The starting design is a 118-residue nanobody directed at an ATP-binding cassette domain-containing protein from Actinomycetes.

Target sequence: MTRGTAPLLAEISANIPAGFCTAVIGASGAGKSTLLRLLNRLAEPTTGRIMLDGVPLADMDVLALRRRVGLVAQTPVLLTGRVLEEVRVGRQGLSEAKVAELLGRVGLGPKFIARATGELSGGEVQRVCLARALAVEPETLLLDEPTSALDSASAEIIGALVNDFVREGGSVVLVSHDHGLIDSVAAQVLLLEDGRLVACARPGGIDTDSTFRSQSKPSAMSRSGCGLTR

Starting nanobody: EVQLVESGGGLVQPGGSLTLSCAASGFTFSAYGMAWYRQAPGKKRELVAGIFYEGKTGYMDSVKGRFTISRDNAKNSVYLQMNSLRAEDTAVYYCAAVDELGSGIAYWGQGTLVTVSS

Here is the predicted structure of the unmutated complex.
Amino acid sequence: MTRGTAPLLAEISANIPAGFCTAVIGASGAGKSTLLRLLNRLAEPTTGRIMLDGVPLADMDVLALRRRVGLVAQTPVLLTGRVLEEVRVGRQGLSEAKVAELLGRVGLGPKFIARATGELSGGEVQRVCLARALAVEPETLLLDEPTSALDSASAEIIGALVNDFVREGGSVVLVSHDHGLIDSVAAQVLLLEDGRLVACARPGGIDTDSTFRSQSKPSAMSRSGCGLTR
Amino acid sequence: EVQLVESGGGLVQPGGSLTLSCAASGFTFSAYGMAWYRQAPGKKRELVAGIFYEGKTGYMDSVKGRFTISRDNAKNSVYLQMNSLRAEDTAVYYCAAVDELGSGIAYWGQGTLVTVSS
């Protein structure tokens, strides 16, 4: 993997603690989506390495990794013609009742189970793809602008889902420009600028302290995983 | 460098057949789902067919029974057999490598034009 990793991200060292939601913010083009793609090996780093629970990602079976670390992209894709089959893609044995439950968690009524995927709005596509990701029971969700196509009521449902997922022991890495969402779910916030990690803070308290820009060790950059002094 | 190169497009009469091919390079082909999308003039790009790890397939309703997706991991290639073609199948067809569990597009091809006309 060459194009998407080396020019877009450089010299990032960060620790993302398990059991929390970590938000990633920054200007368009700062490398946020590339970072998420590296975390489940949709992209490979040109240099450096990424560890999950002390194991290099490169040493893991990539399909097994993606069941544990699910990415829901900003512009997600559908792979099937029916919502029922779409939610079941990674777990074919799910009952219709379980599929309906997963759709309910993302704010879609049970009648969606019979819908053709070609008839879905962009926001409905995002939610169906989130239900598909949840169906395999991942440990970590990587969410890229998960509320960008949603009204405020539906966005609140997704925020509640993130909080419930973390309460149940899951981990979330969230890319979002929605400050209300970040404030409601994130335990820490990472600021990316020009492919570099320039700050780590609690929600609403981001600064661009030069010490964070020059650090190569992630433990200095968080309250639990980035070294914030409060 | 990652490449997805589609071929096999062209002009065909209604009721005819075409086979589209997509040759992949620069990544571990077997680690990705593969899909075909299409975009007709003035329309949104839409899913046509997908093939997942373990060989599972999915199709949009309008092509089910007429189109067949397949892949050959030894040749790093994915194929779309299109039979019983109709005027409404006219579009640019795109190959994509996808994360079938998380719905991310990893890579897009440049597309190949299929025109169904008498």

All structures and binding changes here are computed predictions, not laboratory measurements. Numbering runs sequentially along each chain, without an antibody scheme.

The binder's CDR3 lies across target Leu42, Pro76, Val77 and Leu79 and reaches the target's helical Arg37, Arg66 and Arg67. CDR1 meets target Leu42 and Arg66, while CDR2 rests on target Leu63, Thr80 and Val89. In the framework, Tyr37 and Leu47 contact the target loop from Leu78 to Thr80, and Asp61 forms a salt bridge with target Arg82.

## Design 1: Ala31Glu and Gly102Phe

Ala31 in CDR1 hydrogen-bonds through its backbone to target Arg66, and Gly102 in CDR3 grazes target Leu71 and Arg132. Ala31Glu with Gly102Phe is expected to leave affinity about the same. Glu31 adds contact with target Val62 and Phe102 reaches target Leu71, Ala133 and Val136, but binder Ala106 loses its bond to target Arg37. Gains and losses may cancel, and the starting design remains the current lead.

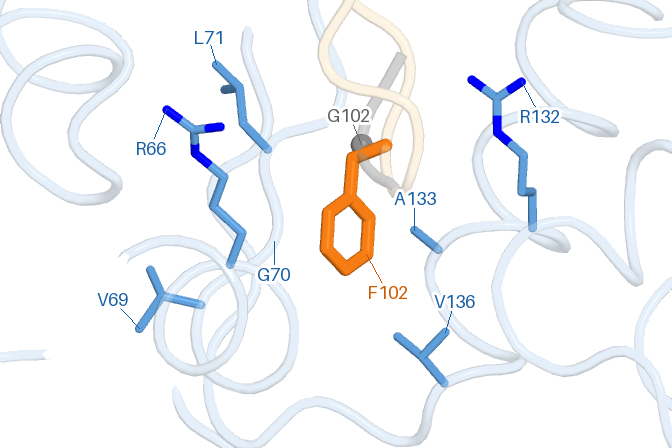
Gly102Phe, with the old residue in gray and the new in orange, near target Arg66, Leu71 and Val136 in blue. Here and below, any dashes link polar atoms that lie close in one sampled model; the text goes by what most predictions agree on, which may be fewer bonds.

## Design 2: Lys56Asn

Lys56 in CDR2 only brushes target Gln92. Incorporating Lys56Asn is predicted to boost affinity, and this design becomes the current lead. Asn56 settles against the same glutamine; a shorter, uncharged side chain may suit this arginine-rich target better.

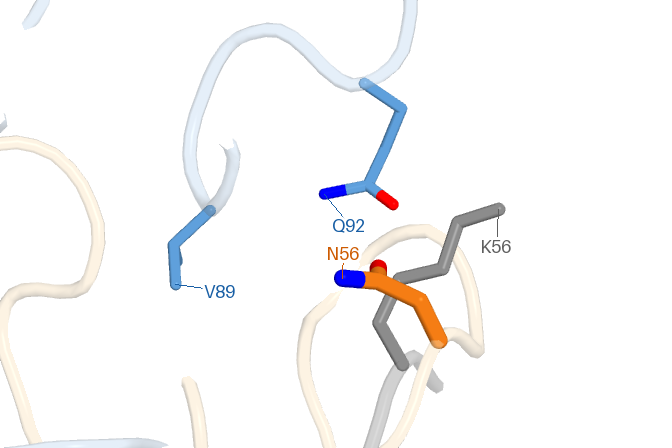
Lys56Asn beside target Val89 and Gln92.

## Design 3: Gly102Phe

In the current lead, the Gly102 backbone hydrogen-bonds to target Arg132. The Gly102Phe variant is predicted to lose affinity. That bond survives and the ring again reaches target Leu71 and Val136, but binder Asp99, Leu101 and Ser103 each lose a contact, suggesting that the bulk displaces its neighbors.

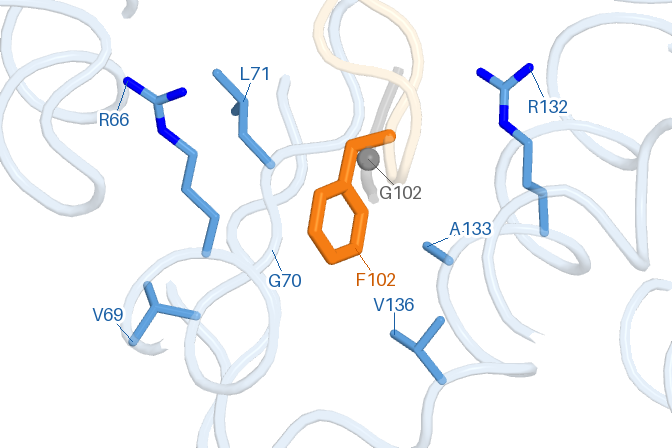
Gly102Phe among target Leu71, Arg132, Ala133 and Val136.

## Design 4: Gly58Tyr and Asp99Val

Gly58 in CDR2 skims target Thr80, while Asp99 in CDR3 hydrogen-bonds to target Asn40 and touches target Leu42. Gly58Tyr with Asp99Val is expected to lower affinity sharply. Tyr58 engages target Thr80, Glu85 and Gln92, but Val99 cannot keep the hydrogen bond. Crowding at 58 or lost polarity at 99 could be responsible.

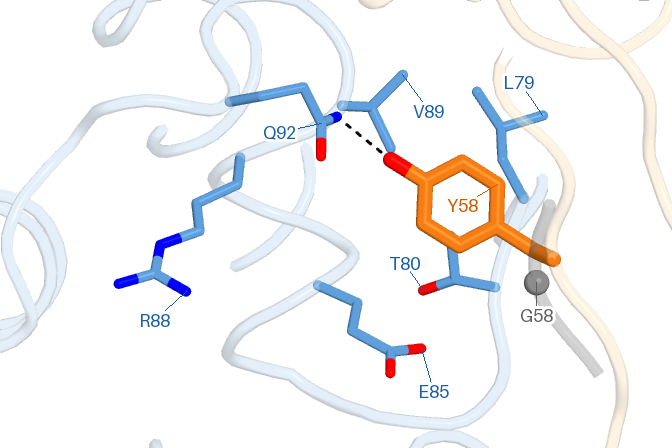
Gly58Tyr near target Thr80, Glu85 and Gln92.

## Design 5: Tyr53Asp and Ser103Trp

Tyr53 in CDR2 rests on target Leu63, and Ser103 in CDR3 hydrogen-bonds to the target backbone at Leu71 and Ala73. Incorporating Tyr53Asp and Ser103Trp greatly reduces predicted affinity. Asp53 finds no lasting partner, and Trp103 trades the serine's bonds for contacts around target Arg66 and Val136. Either change may explain the drop.

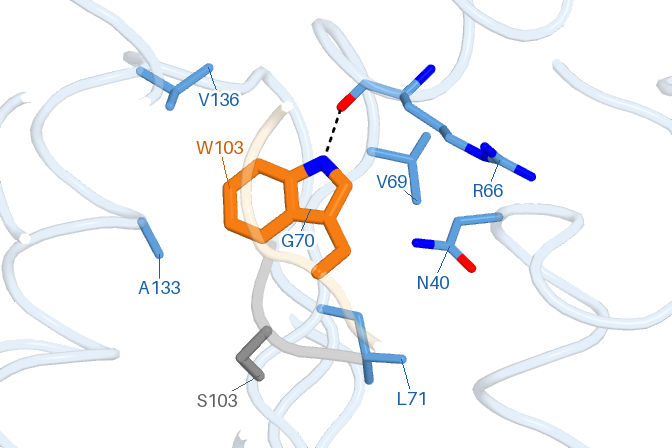
Ser103Trp among target Arg66, Leu71, Ala133 and Val136.

## Design 6: Phe52Thr and Gly104Leu

Phe52 in CDR2 lies against target Leu79, Thr80 and Val89, while Gly104 in CDR3 scarcely reaches target Leu42, Leu71 and Ala73. The Phe52Thr, Gly104Leu variant is predicted to gain affinity and becomes the current lead. Leu104 fits against target Arg37, Leu42 and Ala73. Thr52 touches little, but binder Gly50 gains a backbone bond to target Leu79. Leucine may fill a gap while threonine lets CDR2 approach, though neither is tested alone here.

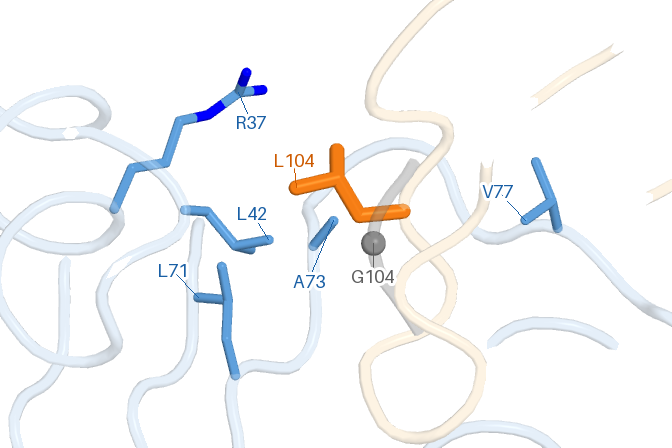
Gly104Leu beside target Arg37, Leu42 and Ala73.

## Design 7: Tyr32Asp and Gly102Val

Tyr32 in CDR1 contacts target Leu42 and hydrogen-bonds to target Arg66; Gly102 now pairs with the backbone of target Ala73. Tyr32Asp with Gly102Val is expected to lower affinity substantially. Asp32 gives up the tyrosine's contacts, and Val102 touches target Leu42 and Leu71 without the backbone pairing. A branched residue may fit poorly here, although the missing ring could matter as much.

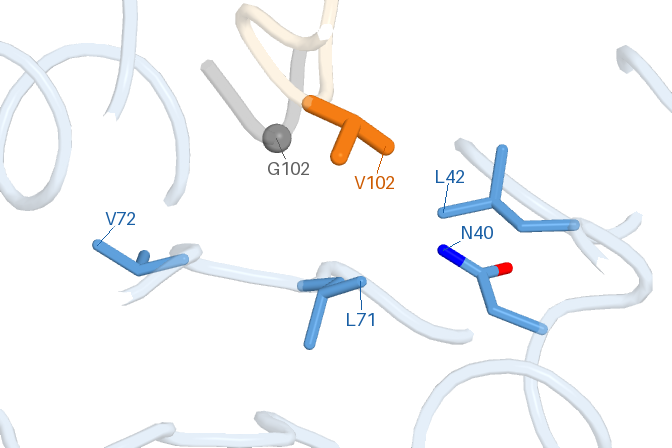
Gly102Val near target Leu42, Leu71 and Val72.

## Design 8: Asp99Glu and Ser103Gly

Asp99 touches target Leu42. Ser103 contacts target Pro76, Cys129 and Arg132 and pairs with the backbone of target Val77. Incorporating Asp99Glu and Ser103Gly is predicted to boost affinity, so both join the current lead. Glu99 extends to target Arg66, Gly103 keeps the backbone pairing, and binder Leu101 gains a backbone bond to target Arg132. The longer acid plausibly complements the arginine, while glycine may help the loop settle.

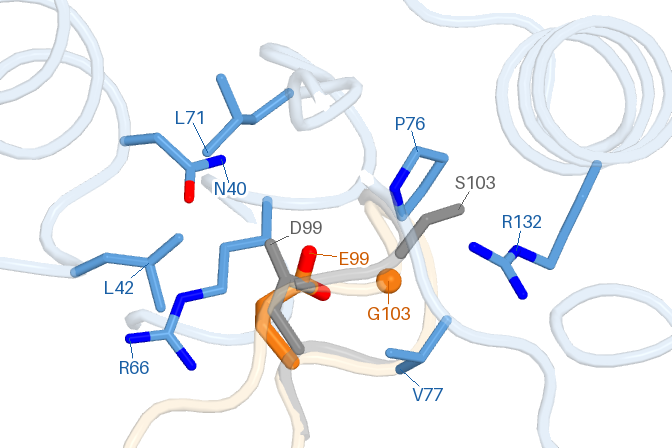
Ser103Gly and Asp99Glu with target Leu42, Arg66, Val77 and Arg132.

## Design 9: Glu99Arg and Leu104Tyr

Glu99 lies on target Leu42 and Arg66, and Leu104 on target Arg37, Leu42 and Ala73. The Glu99Arg, Leu104Tyr variant shows a large loss of predicted affinity. Arg99 puts positive charge beside target Arg66, while Tyr104 hydrogen-bonds to target Arg37 but leaves target Leu42. Repulsion and poorer hydrophobic fit may both contribute.

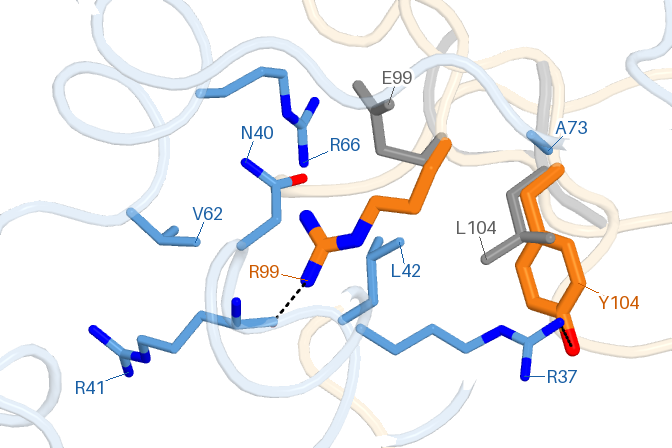
Glu99Arg and Leu104Tyr with target Arg37, Leu42, Arg66 and Ala73.

## Design 10: Tyr59His and Glu99Met

Tyr59 in CDR2 pairs with the backbone of target Gly81, and Glu99 spans target Leu42 and Arg66. Tyr59His with Glu99Met is expected to lower affinity. His59 loses the pairing, while Met99 keeps both contacts and adds target Leu71. The cost may lie in the lost bond, the lost charge or both.

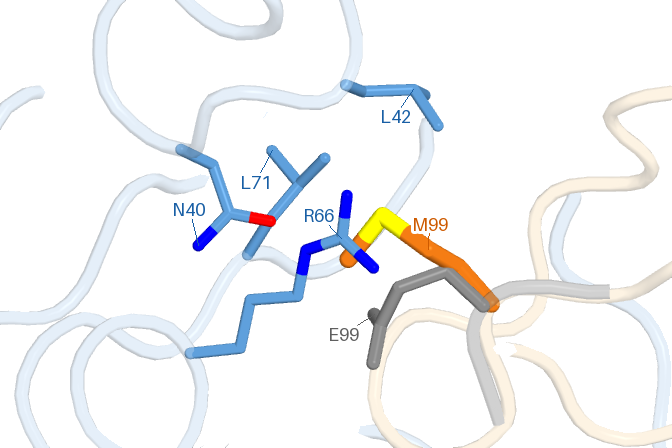
Glu99Met near target Leu42, Arg66 and Leu71.

## Design 11: Gly58Asn

Gly58 makes only glancing contact with target Leu79 and Thr80. Incorporating Gly58Asn is predicted to reduce affinity steeply. Asn58 presses on target Thr80, and binder Gly50 and Tyr59 lose their backbone bonds to target Leu79 and Gly81. A side chain here probably disturbs the close fit of CDR2 along that loop.

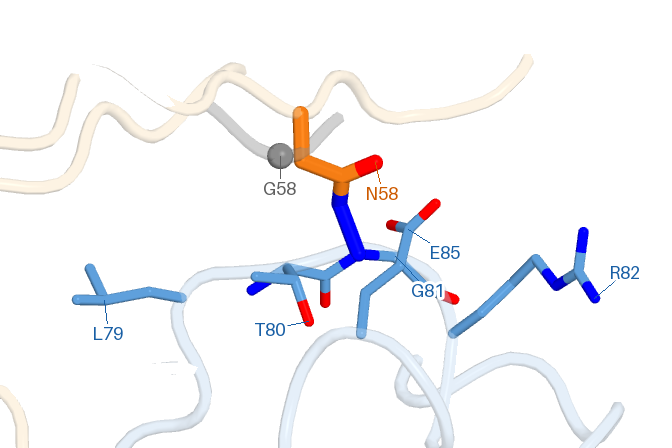
Gly58Asn beside target Leu79, Thr80 and Gly81.

## Design 12: Asn56Ile

Asn56 sits against target Gln92. The Asn56Ile variant is predicted to roughly match the affinity of the current lead, which is retained. Ile56 makes the same contact, suggesting that the amide is dispensable.

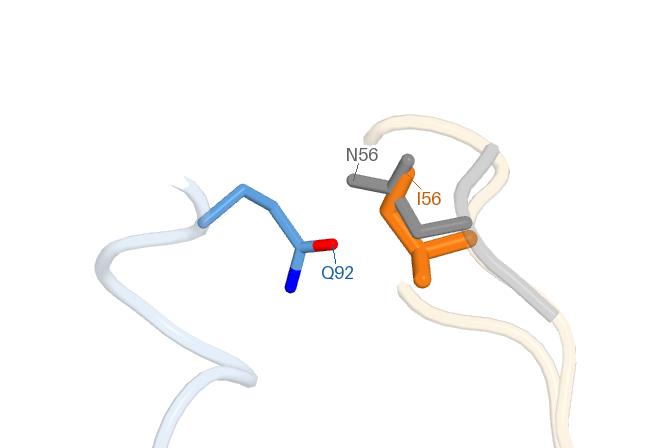
Asn56Ile next to target Gln92.

## Design 13: Gly58Asn and Leu104Gly

Gly58 borders target Leu79 and Thr80, and Leu104 covers target Arg37, Leu42 and Ala73. Gly58Asn with Leu104Gly is expected to lower affinity greatly. Asn58 forms its own bonds to target Leu78 and Leu79, yet binder Gly50 again loses its pairing, and Gly104 retains almost no contact. Both sites probably suffer.

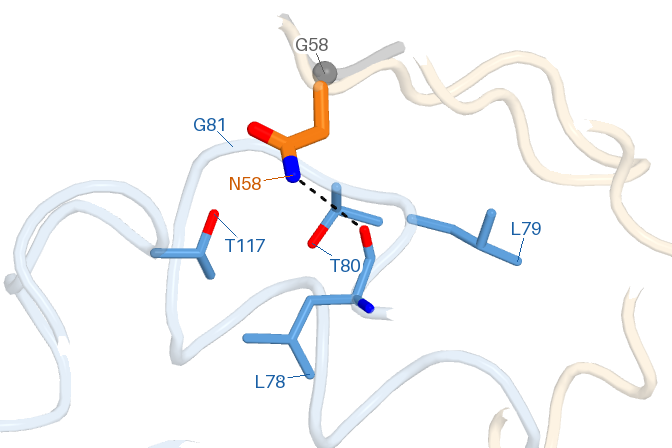
Gly58Asn near target Leu78, Leu79 and Thr80, with the old binder overlaid on the new pose.

## Design 14: Gly58Asn and Glu100Gly

Gly58 lies near target Thr80, while Glu100 in CDR3 touches target Val89 and bonds through its backbone to target Arg132. Incorporating Gly58Asn and Glu100Gly sharply reduces computed affinity. Gly100 keeps only the backbone bond, and binder Gly50 and Tyr59 lose theirs. Gly58Asn alone gives a large predicted loss, so the role of position 100 is unresolved.

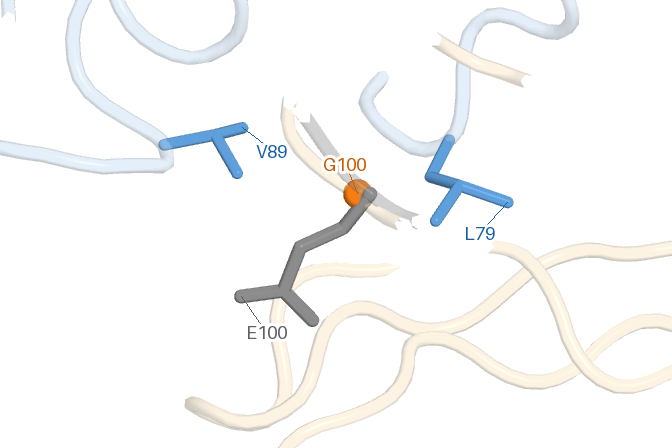
Glu100Gly near target Leu79 and Val89.

## Design 15: Asn56Ser

Asn56 has target Gln92 as its partner. The Asn56Ser variant is expected to keep about the same affinity, and the current lead stands. Ser56 hardly reaches the glutamine, so the earlier benefit here probably reflects removing lysine more than adding a contact.

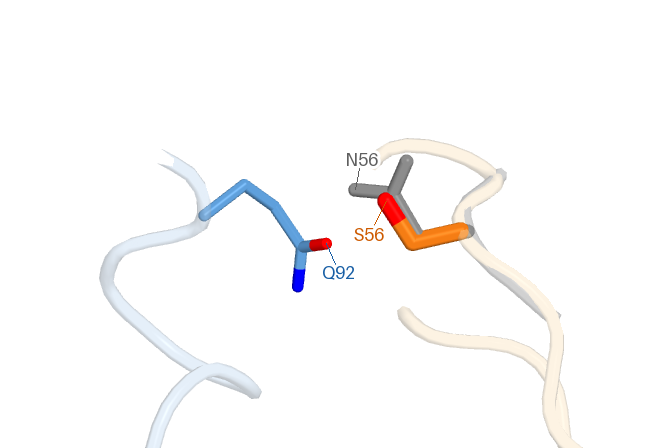
Asn56Ser next to target Gln92.

## Design 16: Asn56Lys and Leu104Gly

Asn56 meets target Gln92, and Leu104 meets target Arg37, Leu42 and Ala73. Asn56Lys with Leu104Gly, restoring two starting residues, is expected to lower affinity. Lys56 still touches the glutamine, but the leucine's packing disappears and binder Gly103 switches its backbone bond from target Val77 to Leu71. Leu104 may anchor the loop, though lysine could share the blame.

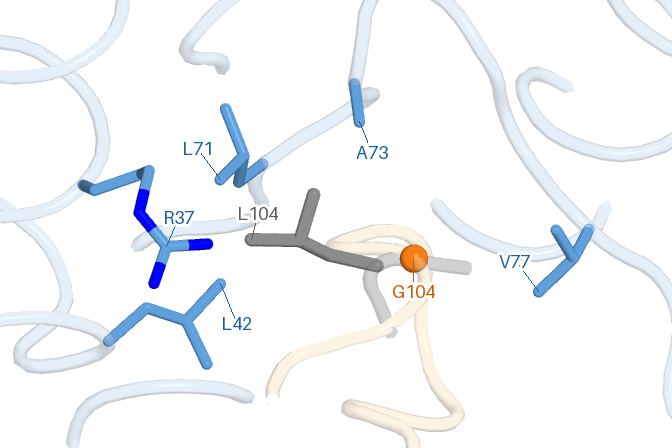
Leu104Gly among target Arg37, Leu42, Ala73 and Val77.

## Design 17: Glu99Trp and Gly102Met

Glu99 contacts target Leu42 and Arg66, and Gly102 pairs with the backbone of target Ala73. Incorporating Glu99Trp and Gly102Met is predicted to reduce affinity. Trp99 leaves the arginine, and Met102 exchanges the pairing for contact with target Leu42, Arg66 and Leu71. Binder Ala31, Gly50 and Glu100 also lose backbone bonds, which the added hydrophobic contact apparently cannot offset.

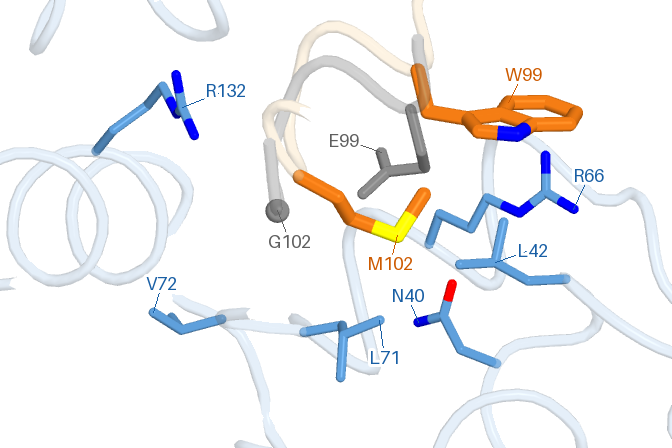
Gly102Met and Glu99Trp with target Leu42, Arg66 and Leu71.

## What the predictions favor

Design 8 is the best overall, ranking far above the start with a confidently predicted interface. It carries Phe52Thr, Lys56Asn, Asp99Glu, Ser103Gly and Gly104Leu.

Final nanobody: EVQLVESGGGLVQPGGSLTLSCAASGFTFSAYGMAWYRQAPGKKRELVAGITYEGNTGYMDSVKGRFTISRDNAKNSVYLQMNSLRAEDTAVYYCAAVEELGGLIAYWGQGTLVTVSS

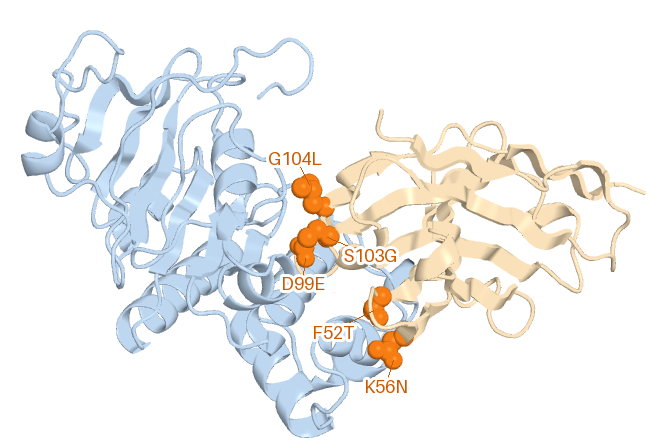
The final complex, with the target pale blue, the binder pale orange and side chains that differ from the start as orange spheres.

The predictions favor a binder whose backbone lies close along the target's loops. Binder Gly102, Gly103, Gly50 and Tyr59 pair with target Ala73, Val77, Leu79 and Gly81, respectively. Around them, binder Leu47, Val98, Leu101, Leu104 and Ile105 supply aliphatic packing, and the acids Asp61 and Glu99 face target Arg82 and Arg66. Binder position 56 accepts neutral asparagine, isoleucine or serine, with lysine less favored.

Glycine is preferred at binder positions 58 and 102, where Gly58Asn and Gly102Phe each lower predicted affinity alone. Paired mutations argue less firmly for keeping Tyr32, Tyr53 and Leu104, and for avoiding bulk at 103 or a positive or hydrophobic residue at 99. Above all, the predictions disfavor side-chain contact gained at the expense of backbone hydrogen bonds.